Designing a Minibinder for a Ruminococcus Spo0A Domain

How does a small protein grip a surface where acids, bases and greasy side chains lie side by side? Covering nonpolar groups is favorable, but taking water from a charge is costly unless a partner replaces it. That is the problem posed by a largely helical site on our target, the sporulation initiation factor Spo0A C-terminal domain-containing protein from Ruminococcus.

The target sequence: MKKVTEAEVYKLLVRIGVSAGYTGIDYIIRAVFAINAGKVDNLGEVYDIIAKEDNIKSGAVERNIRTAINRAYEHRPRIFSELFSIDSKPTNKLFIYAVVNYFRYGKVGKA

The starting binder, 79 residues long: MLEFFNPDGRMTPEELLRSARAIIRAARSAPKTDSIRRVLRRLEEALRKVEAQPEPDEDDYYLLAYLAGRLARLVSRAQ

Folding the sequences together gives this model.
């Protein structure tokens, strides 16, 4: 019932080290909302939707997300472990679903 | 284009507001896609909400920063 907000997701991503200067932060947020809303459950479809909306290629969406995540992990690997139990550089899928689950189950505390 | 989307706690509220105003001006001069129109309207509303409060909520600033960054990228691609 209670909806997660764009501000909440953005704040979390900045806290864990995803740079606000990278295009990938915007794509991560849009992917989280698309999956959380239940409209899609396939990252390839998510990339296609974002690519169409922004008039770019799906490969560029995927690459921008990967770059943003990799840099964040390289700078702050401990926070990935602490918040998401992620102990190695994650795939886009692992990270994005970790964020979705964080907001879905964070208030009830059972993941 | 300057990075308007660095709200990681090093950017002051004044810097954030200045960035948002700059991108609003740029967007008003850009070709008007549906995405630009929608995000511009949202950014203007977010800015008004922040400016109307003596002590805006941190989340209001984060929304402002997010929308400013998104609009800046859309405008940049439209040119």
């Amino acid at each position: 019932m209670k909806k997660v907000t764009e501000a909440e997701v953005y704040k979390l991503l900045v806290r864990i080290g995803v740079s606000a200067g990278y295009t990938g932060i915007d794509y991560i947020i849009r992917a989280v909302f698309a999956i959380n809303a239940g409209k899609v459950d396939n990252l390839g479809e998510v990339y296609d939707i974002i690519a169409k909306e922004d008039n770019i290629k799906s490969g560029a969406v995927e690459r921008n997300i990967r770059t943003a995540i990799n840099r964040a992990y390289e700078h702050r690997p401990r926070i990935f472990s602490e918040l998401f139990s992620i102990d190695s550089k994650p795939t886009n899928k692992l990270f994005i679903y970790a964020v979705v689950n964080y907001f879905r189950y964070g208030k009830v505390g059972k993941a | 284009m300057l990075e308007f989307f660095n709200p990681d706690g090093r950017m002051t509220p004044e810097e954030l507001l200045r960035s948002a105003r700059a991108i609003i001006r740029a967007a008003r001069s850009a070709p008007k896609t549906d995405s630009i129109r929608r995000v511009l309207r949202r950014l203007e509303e977010a800015l008004r909400k922040v400016e109307a409060q003596p002590e805006p909520d941190e989340d209001d600033y984060y929304l402002l920063a997010y929308l400013a960054g998104r609009l800046a990228r859309l405008v940049s691609r439209a040119q």

Every structure and binding effect here is computed rather than measured. The binder meets the target mainly through its third helix. Each design edits the incumbent, the best binder so far, and edited residues always belong to the binder.

Is changing Tyr66 to Leu and Arg70 to Lys bad news for binding?

Result: Yes, the prediction is very bad news. In the third helix, Tyr66 lies against target Glu6, Tyr10, Asp26 and Ile29 and hydrogen-bonds to Asp26. Leucine reaches only Glu6 and Tyr10. Lys70 forms a salt bridge with Asp26 but gives up arginine's packing against target Asp26 and Arg30. Lost coverage may explain the drop, though neither edit is tested alone.

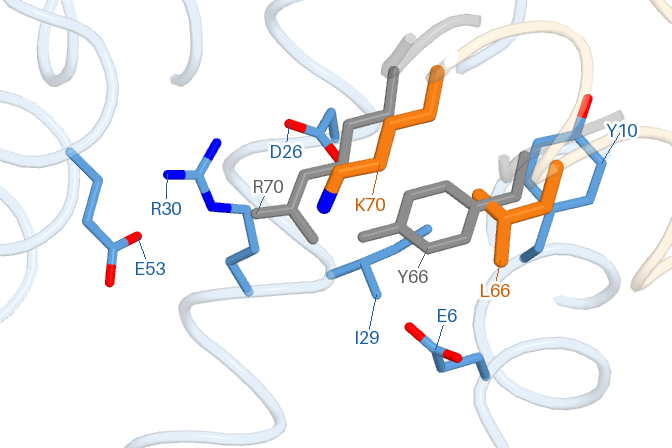
Tyr66 to Leu and Arg70 to Lys near target Tyr10, Asp26 and Arg30, with old side chains gray, new ones orange and target residues blue. Throughout, dashed lines are the polar contacts of just the one model drawn; some don't hold up in repeat predictions, and the text doesn't count them.

Do Asn6 to Met and Tyr66 to Trp make this a weaker binder?

Result: Yes, it is predicted to be weaker. Loop position 6 only grazes the target with either side chain. Tryptophan keeps the hydrogen bond to target Asp26 but no longer packs against that residue, so the larger ring may fit less well. A new contact between binder Phe5 and target Val14 does not rescue the design.

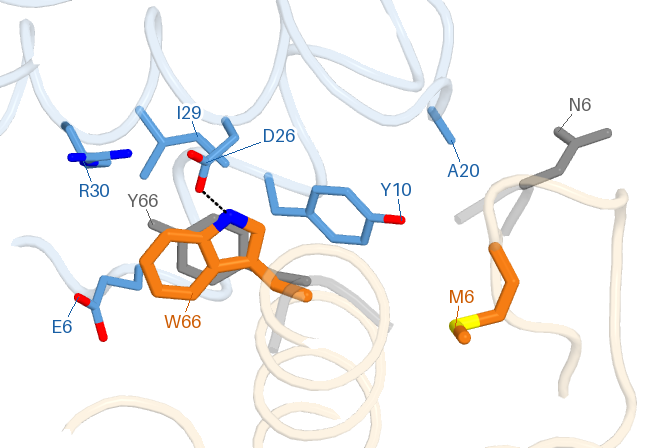
Asn6 to Met and Tyr66 to Trp, with target Tyr10, Ala20 and Asp26.

Does the variant with Pro7 to Ser and Glu58 to Ala retain less affinity than the incumbent?

Result: Yes, it is expected to retain less. Loop position 7 makes only glancing contact before and after. Glu58, in the third helix, forms a salt bridge with target Lys11 that alanine cannot make, which seems the likelier cost.

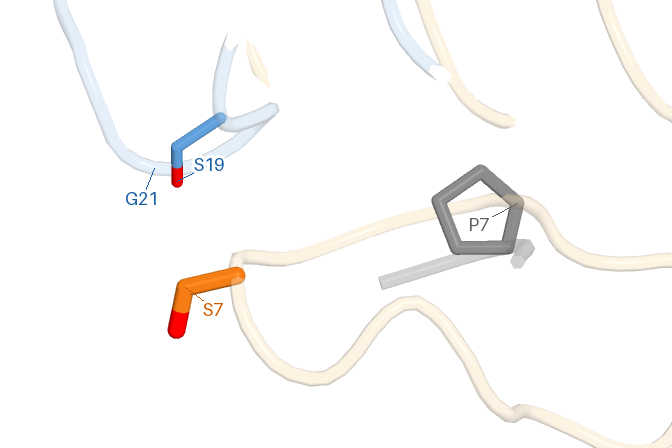
Pro7 to Ser near target Ser19 and Gly21, with the old binder laid onto the new pose.

What do Arg70 to Tyr and Leu74 to Ile do to affinity?

Result: Predicted affinity decreases. Tyrosine removes a positive charge beside target Arg30 and hydrogen-bonds to it, while binder Arg73 gains a salt bridge with target Asp26. However, binder Tyr66 loses its hydrogen bond to Asp26, which may outweigh those gains. Position 74 just brushes target Asp54 either way.

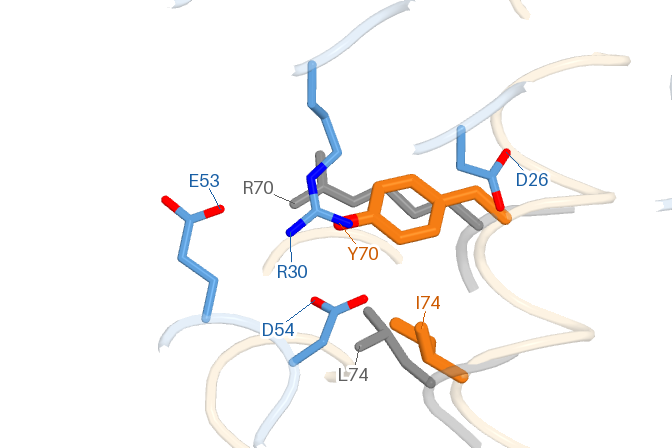
Arg70 to Tyr and Leu74 to Ile, with target Asp26, Arg30 and Asp54.

May I ask whether Asp8 to Ser with Arg73 to Trp is bad news for binding?

Result: Yes, very bad news, as modelled. Loop position 8 has no lasting target contact in either form. Trp73 rests on target Thr23 as arginine did, but farther along the third helix, Arg77 trades its salt bridge with target Asp54 for a hydrogen bond to the backbone of target Asn55. These contacts do not fully explain so large a loss.

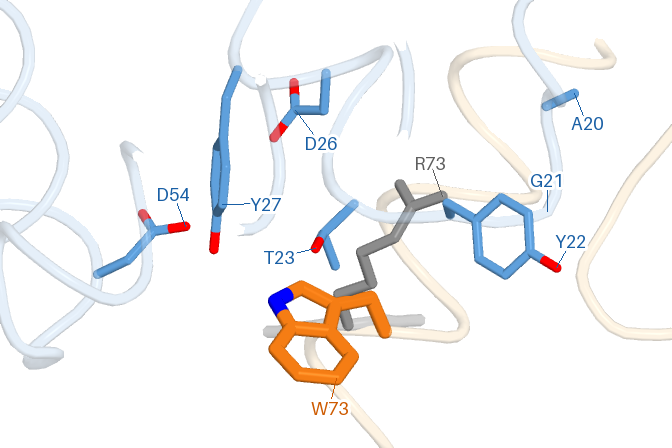
Arg73 to Trp, with target Tyr22, Thr23 and Asp54.

Do Phe5 to Asp and Asn6 to Thr weaken the binder?

Result: No, they are predicted to strengthen it. In the loop before the first helix, Phe5 only skims target Tyr10, Ala20 and Gly21. Asp5 packs against target Val14 and makes a backbone hydrogen bond to Tyr10, while position 6 remains in light contact. The loop may be seated better, although the credit belongs to the pair. Both edits carry forward in a new incumbent.

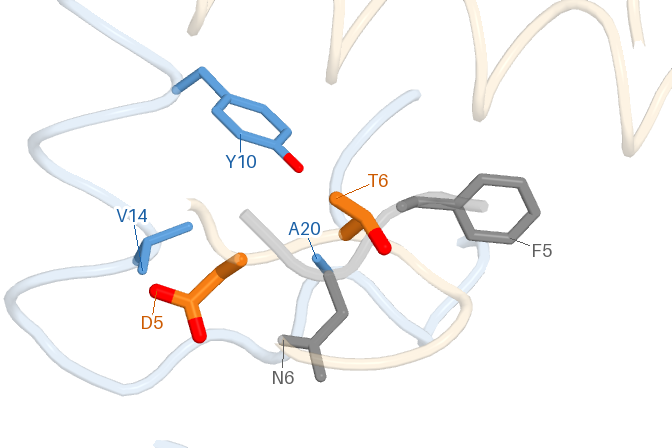
Phe5 to Asp and Asn6 to Thr near target Tyr10, Val14 and Ala20, with the old binder laid onto the new pose.

With Glu3 to Arg and Leu17 to Val, does the binder retain less affinity than the incumbent?

Result: No, it is computed to hold more. Neither loop position 3 nor position 17 in the first helix touches the target steadily, before or after, so direct contacts offer no explanation. A shift in overall charge or internal packing is possible. Both edits join the incumbent.

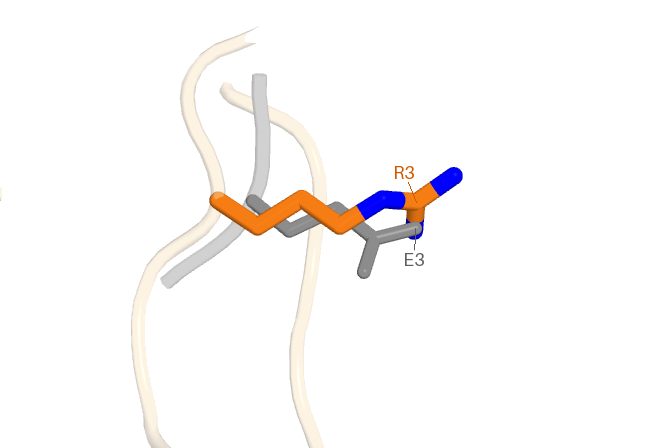
Glu3 to Arg, with no target residue close enough to draw.

How do Tyr62 to His and Arg70 to Phe affect affinity?

Result: Predicted affinity falls sharply. In the incumbent's third helix, Tyr62 covers target Ala7, Tyr10 and Lys11, and Arg70 now has a salt bridge with target Asp26. Histidine is smaller than tyrosine, and phenylalanine has no charge to offer an acid. Either could matter, but the variant cannot be placed reliably on the target, so its contacts are unknown.

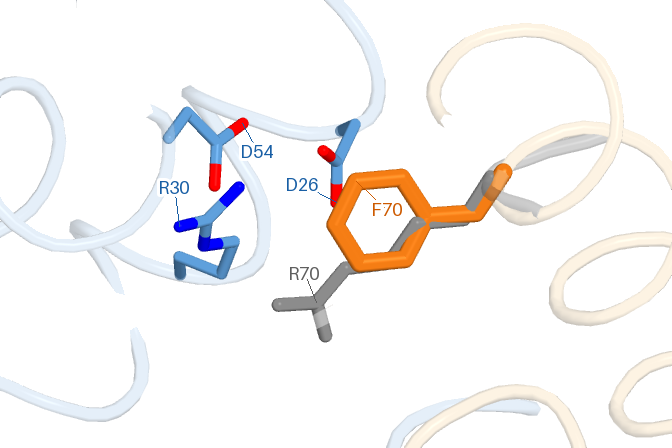
Arg70 to Phe near target Asp26, Arg30 and Asp54, with the variant laid onto the earlier design's pose.

Are Pro7 to Thr and Arg42 to Tyr bad news for binding?

Result: Yes, predicted binding suffers greatly. Pro7 rests against target Ala20 in this incumbent, and threonine instead hydrogen-bonds to that residue's backbone. Arg42 reaches from the second helix to pair with target Glu6, whereas tyrosine finds no steady partner. The missing salt bridge is the more obvious suspect.

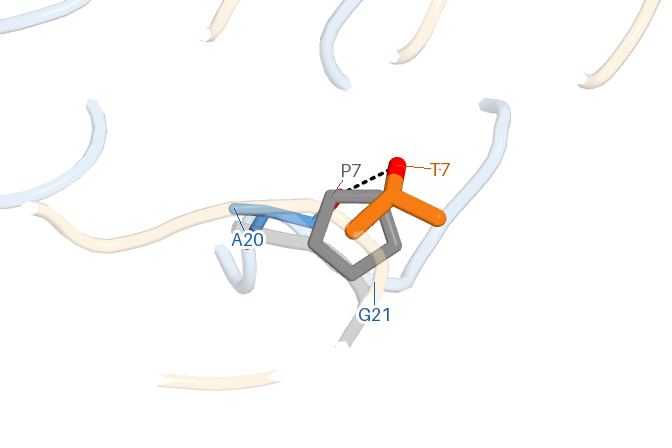
Pro7 to Thr, with target Ala20 and Gly21.

Do Arg42 to Lys and Leu63 to Arg make a weaker binder?

Result: Yes, a far weaker one in the prediction. Lysine keeps the positive charge but hardly reaches target Glu6. Position 63 in the third helix, previously at the fringe of Glu6 and Ala7, takes over the salt bridge. Perhaps the geometry of that pairing matters, or perhaps Leu63 supports the binder's own fold.

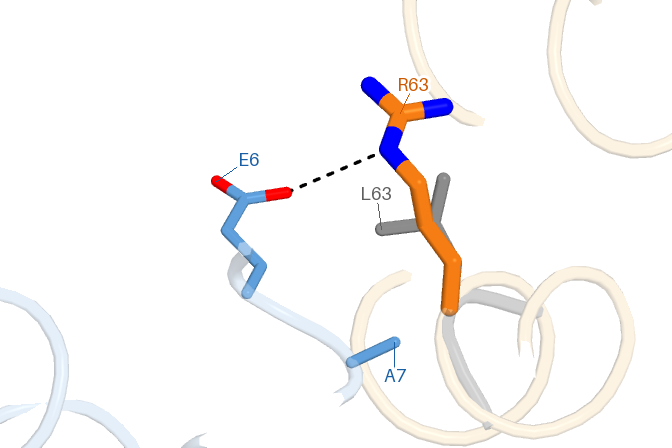
Leu63 to Arg, with target Glu6 and Ala7.

Does the design with Tyr66 to Thr and Arg73 to Lys keep less affinity than the incumbent?

Result: Yes, it is expected to keep much less. Threonine seems too short to span target Glu6, Tyr10, Asp26 and Ile29 as tyrosine does. Lysine may not reproduce Arg73's packing on target Thr23 or its present hydrogen bond to the backbone of target Ala20. No trustworthy bound arrangement emerges to check either idea.

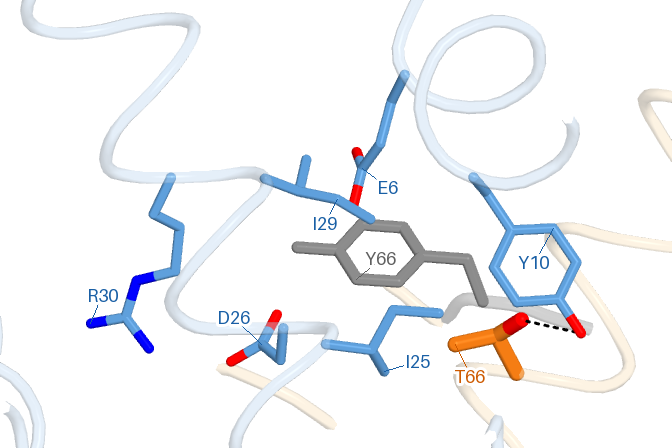
Tyr66 to Thr, with target Glu6, Tyr10, Asp26 and Ile29.

What is the effect of Ala30 to Arg and Pro31 to Ala on affinity?

Result: No discernible effect is predicted. Both sit in the loop between the first two helices, where neither old nor new side chains engage the target. The incumbent stays.

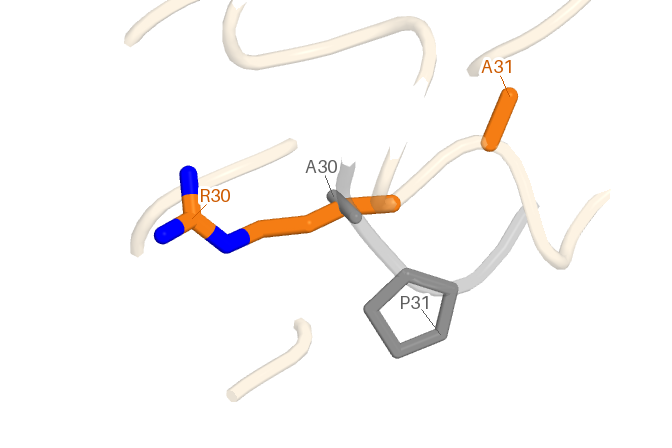
Ala30 to Arg and Pro31 to Ala, with no target residue near enough to show.

Would Ala30 to Arg with Asp57 to Pro be bad news for binding?

Result: No, the prediction is neither good nor bad. Position 57 lies in the loop just before the third helix and, like position 30, has no stable target contact before or after. Neither edit is kept.

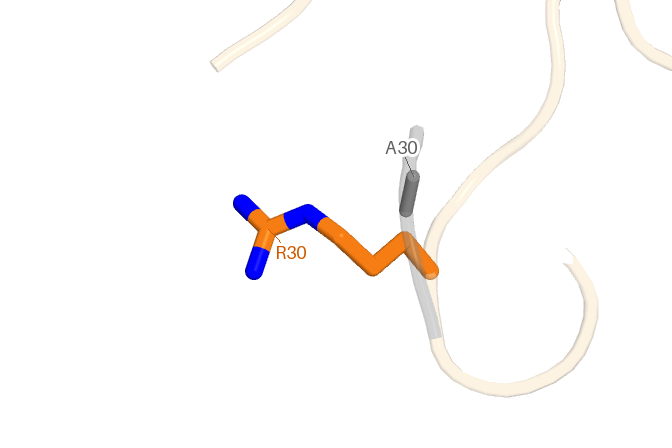
Ala30 to Arg, with no target residue within drawing range.

Do Pro31 to Ala and Ser35 to Glu weaken binding?

Result: No, modelled binding is about unchanged. Position 31 still makes no steady contact. In the second helix, Ser35 hydrogen-bonds to the backbone of target Glu53, and glutamate forfeits that bond while bringing negative charge near Glu53 and Asp54. A new salt bridge from binder Arg70 to target Asp54 may compensate. The incumbent stands.

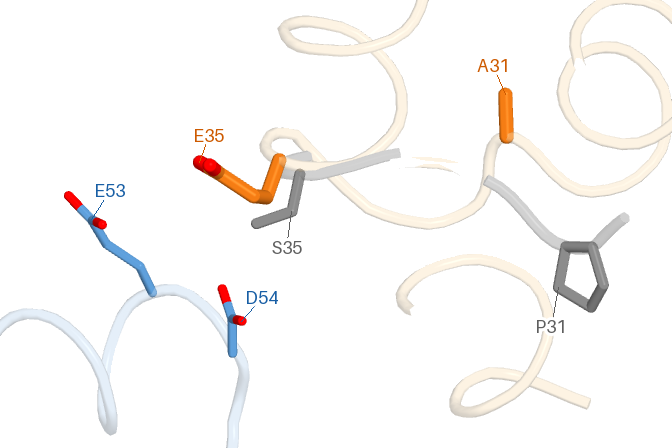
Pro31 to Ala and Ser35 to Glu, with target Glu53 and Asp54.

After Leu63 to Met and Arg70 to Leu, does the binder retain less affinity?

Result: Yes, far less is predicted. Methionine packs more closely against target Glu6 and Ala7, but Leu70 loses the salt bridge with target Asp26 and the packing on Arg30. Binder Ser35, Asp59 and Tyr66 also lose contacts, suggesting a disturbance that spreads across the interface.

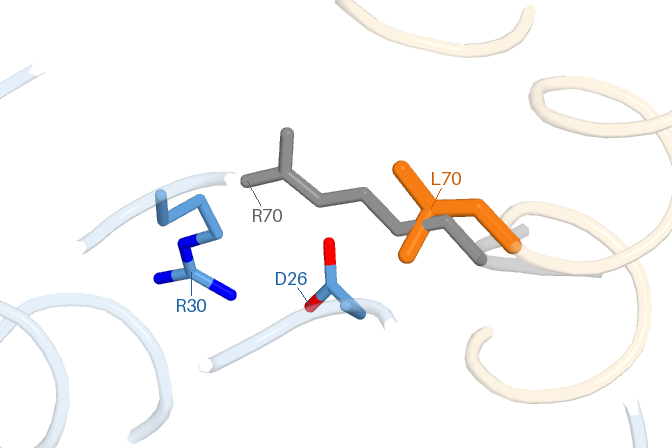
Arg70 to Leu, with target Asp26 and Arg30.

How does affinity respond to Glu58 to His and Leu63 to Phe?

Result: Computed affinity decreases steeply. Phenylalanine settles against target Glu6, which leucine only grazes, but histidine loses the salt bridge to target Lys11, and binder Asp59 slips off target Ala7. As with alanine at position 58, the lost charge pair is a plausible cause.

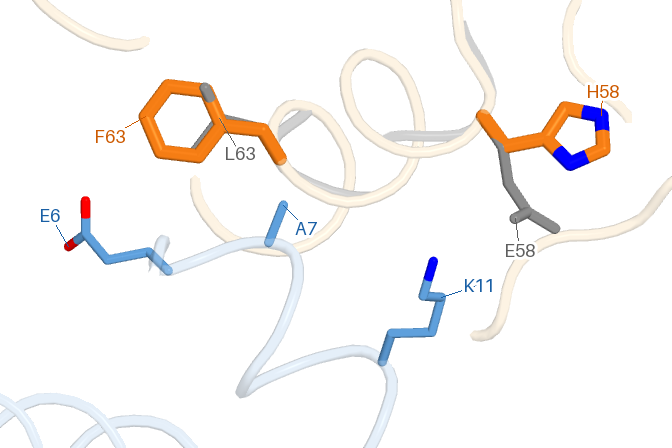
Glu58 to His and Leu63 to Phe, with target Glu6, Ala7 and Lys11.

The best design overall carries Glu3 to Arg, Phe5 to Asp, Asn6 to Thr and Leu17 to Val. It is predicted to bind far better than the start, with a confidently modelled interface.

Its sequence: MLRFDTPDGRMTPEELVRSARAIIRAARSAPKTDSIRRVLRRLEEALRKVEAQPEPDEDDYYLLAYLAGRLARLVSRAQ

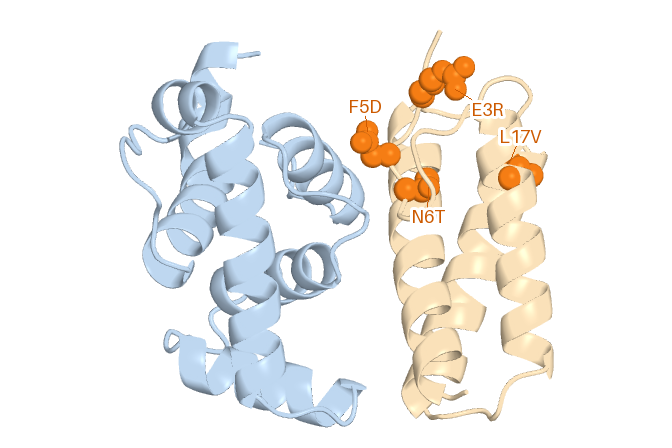
The final complex, with the target pale blue, the binder pale orange and side chains that differ from the start as orange spheres.

So what does this target want? The predictions favor a helix with tyrosines at binder positions 62 and 66, both against target Tyr10 and the latter hydrogen-bonded to Asp26. Around them they favor matched charges: binder Arg42 with target Glu6, binder Glu58 and Asp59 with target Lys11, and binder Arg70 with target Asp26, despite nearby Arg30. Binder Arg73 adds contacts with target Ala20 and Thr23.

The predicted gains come from outside that helix, in designs where the binder's opening loop places Asp5 against target Tyr10 and Val14, and Pro7 is best left in place. Loop positions 30, 31 and 57 appear tolerant. Because edits come in pairs, individual roles remain inferences, but the predictions argue against resizing the tyrosines, removing the acid at 58, or replacing arginines 42, 70 and 73, even with lysine.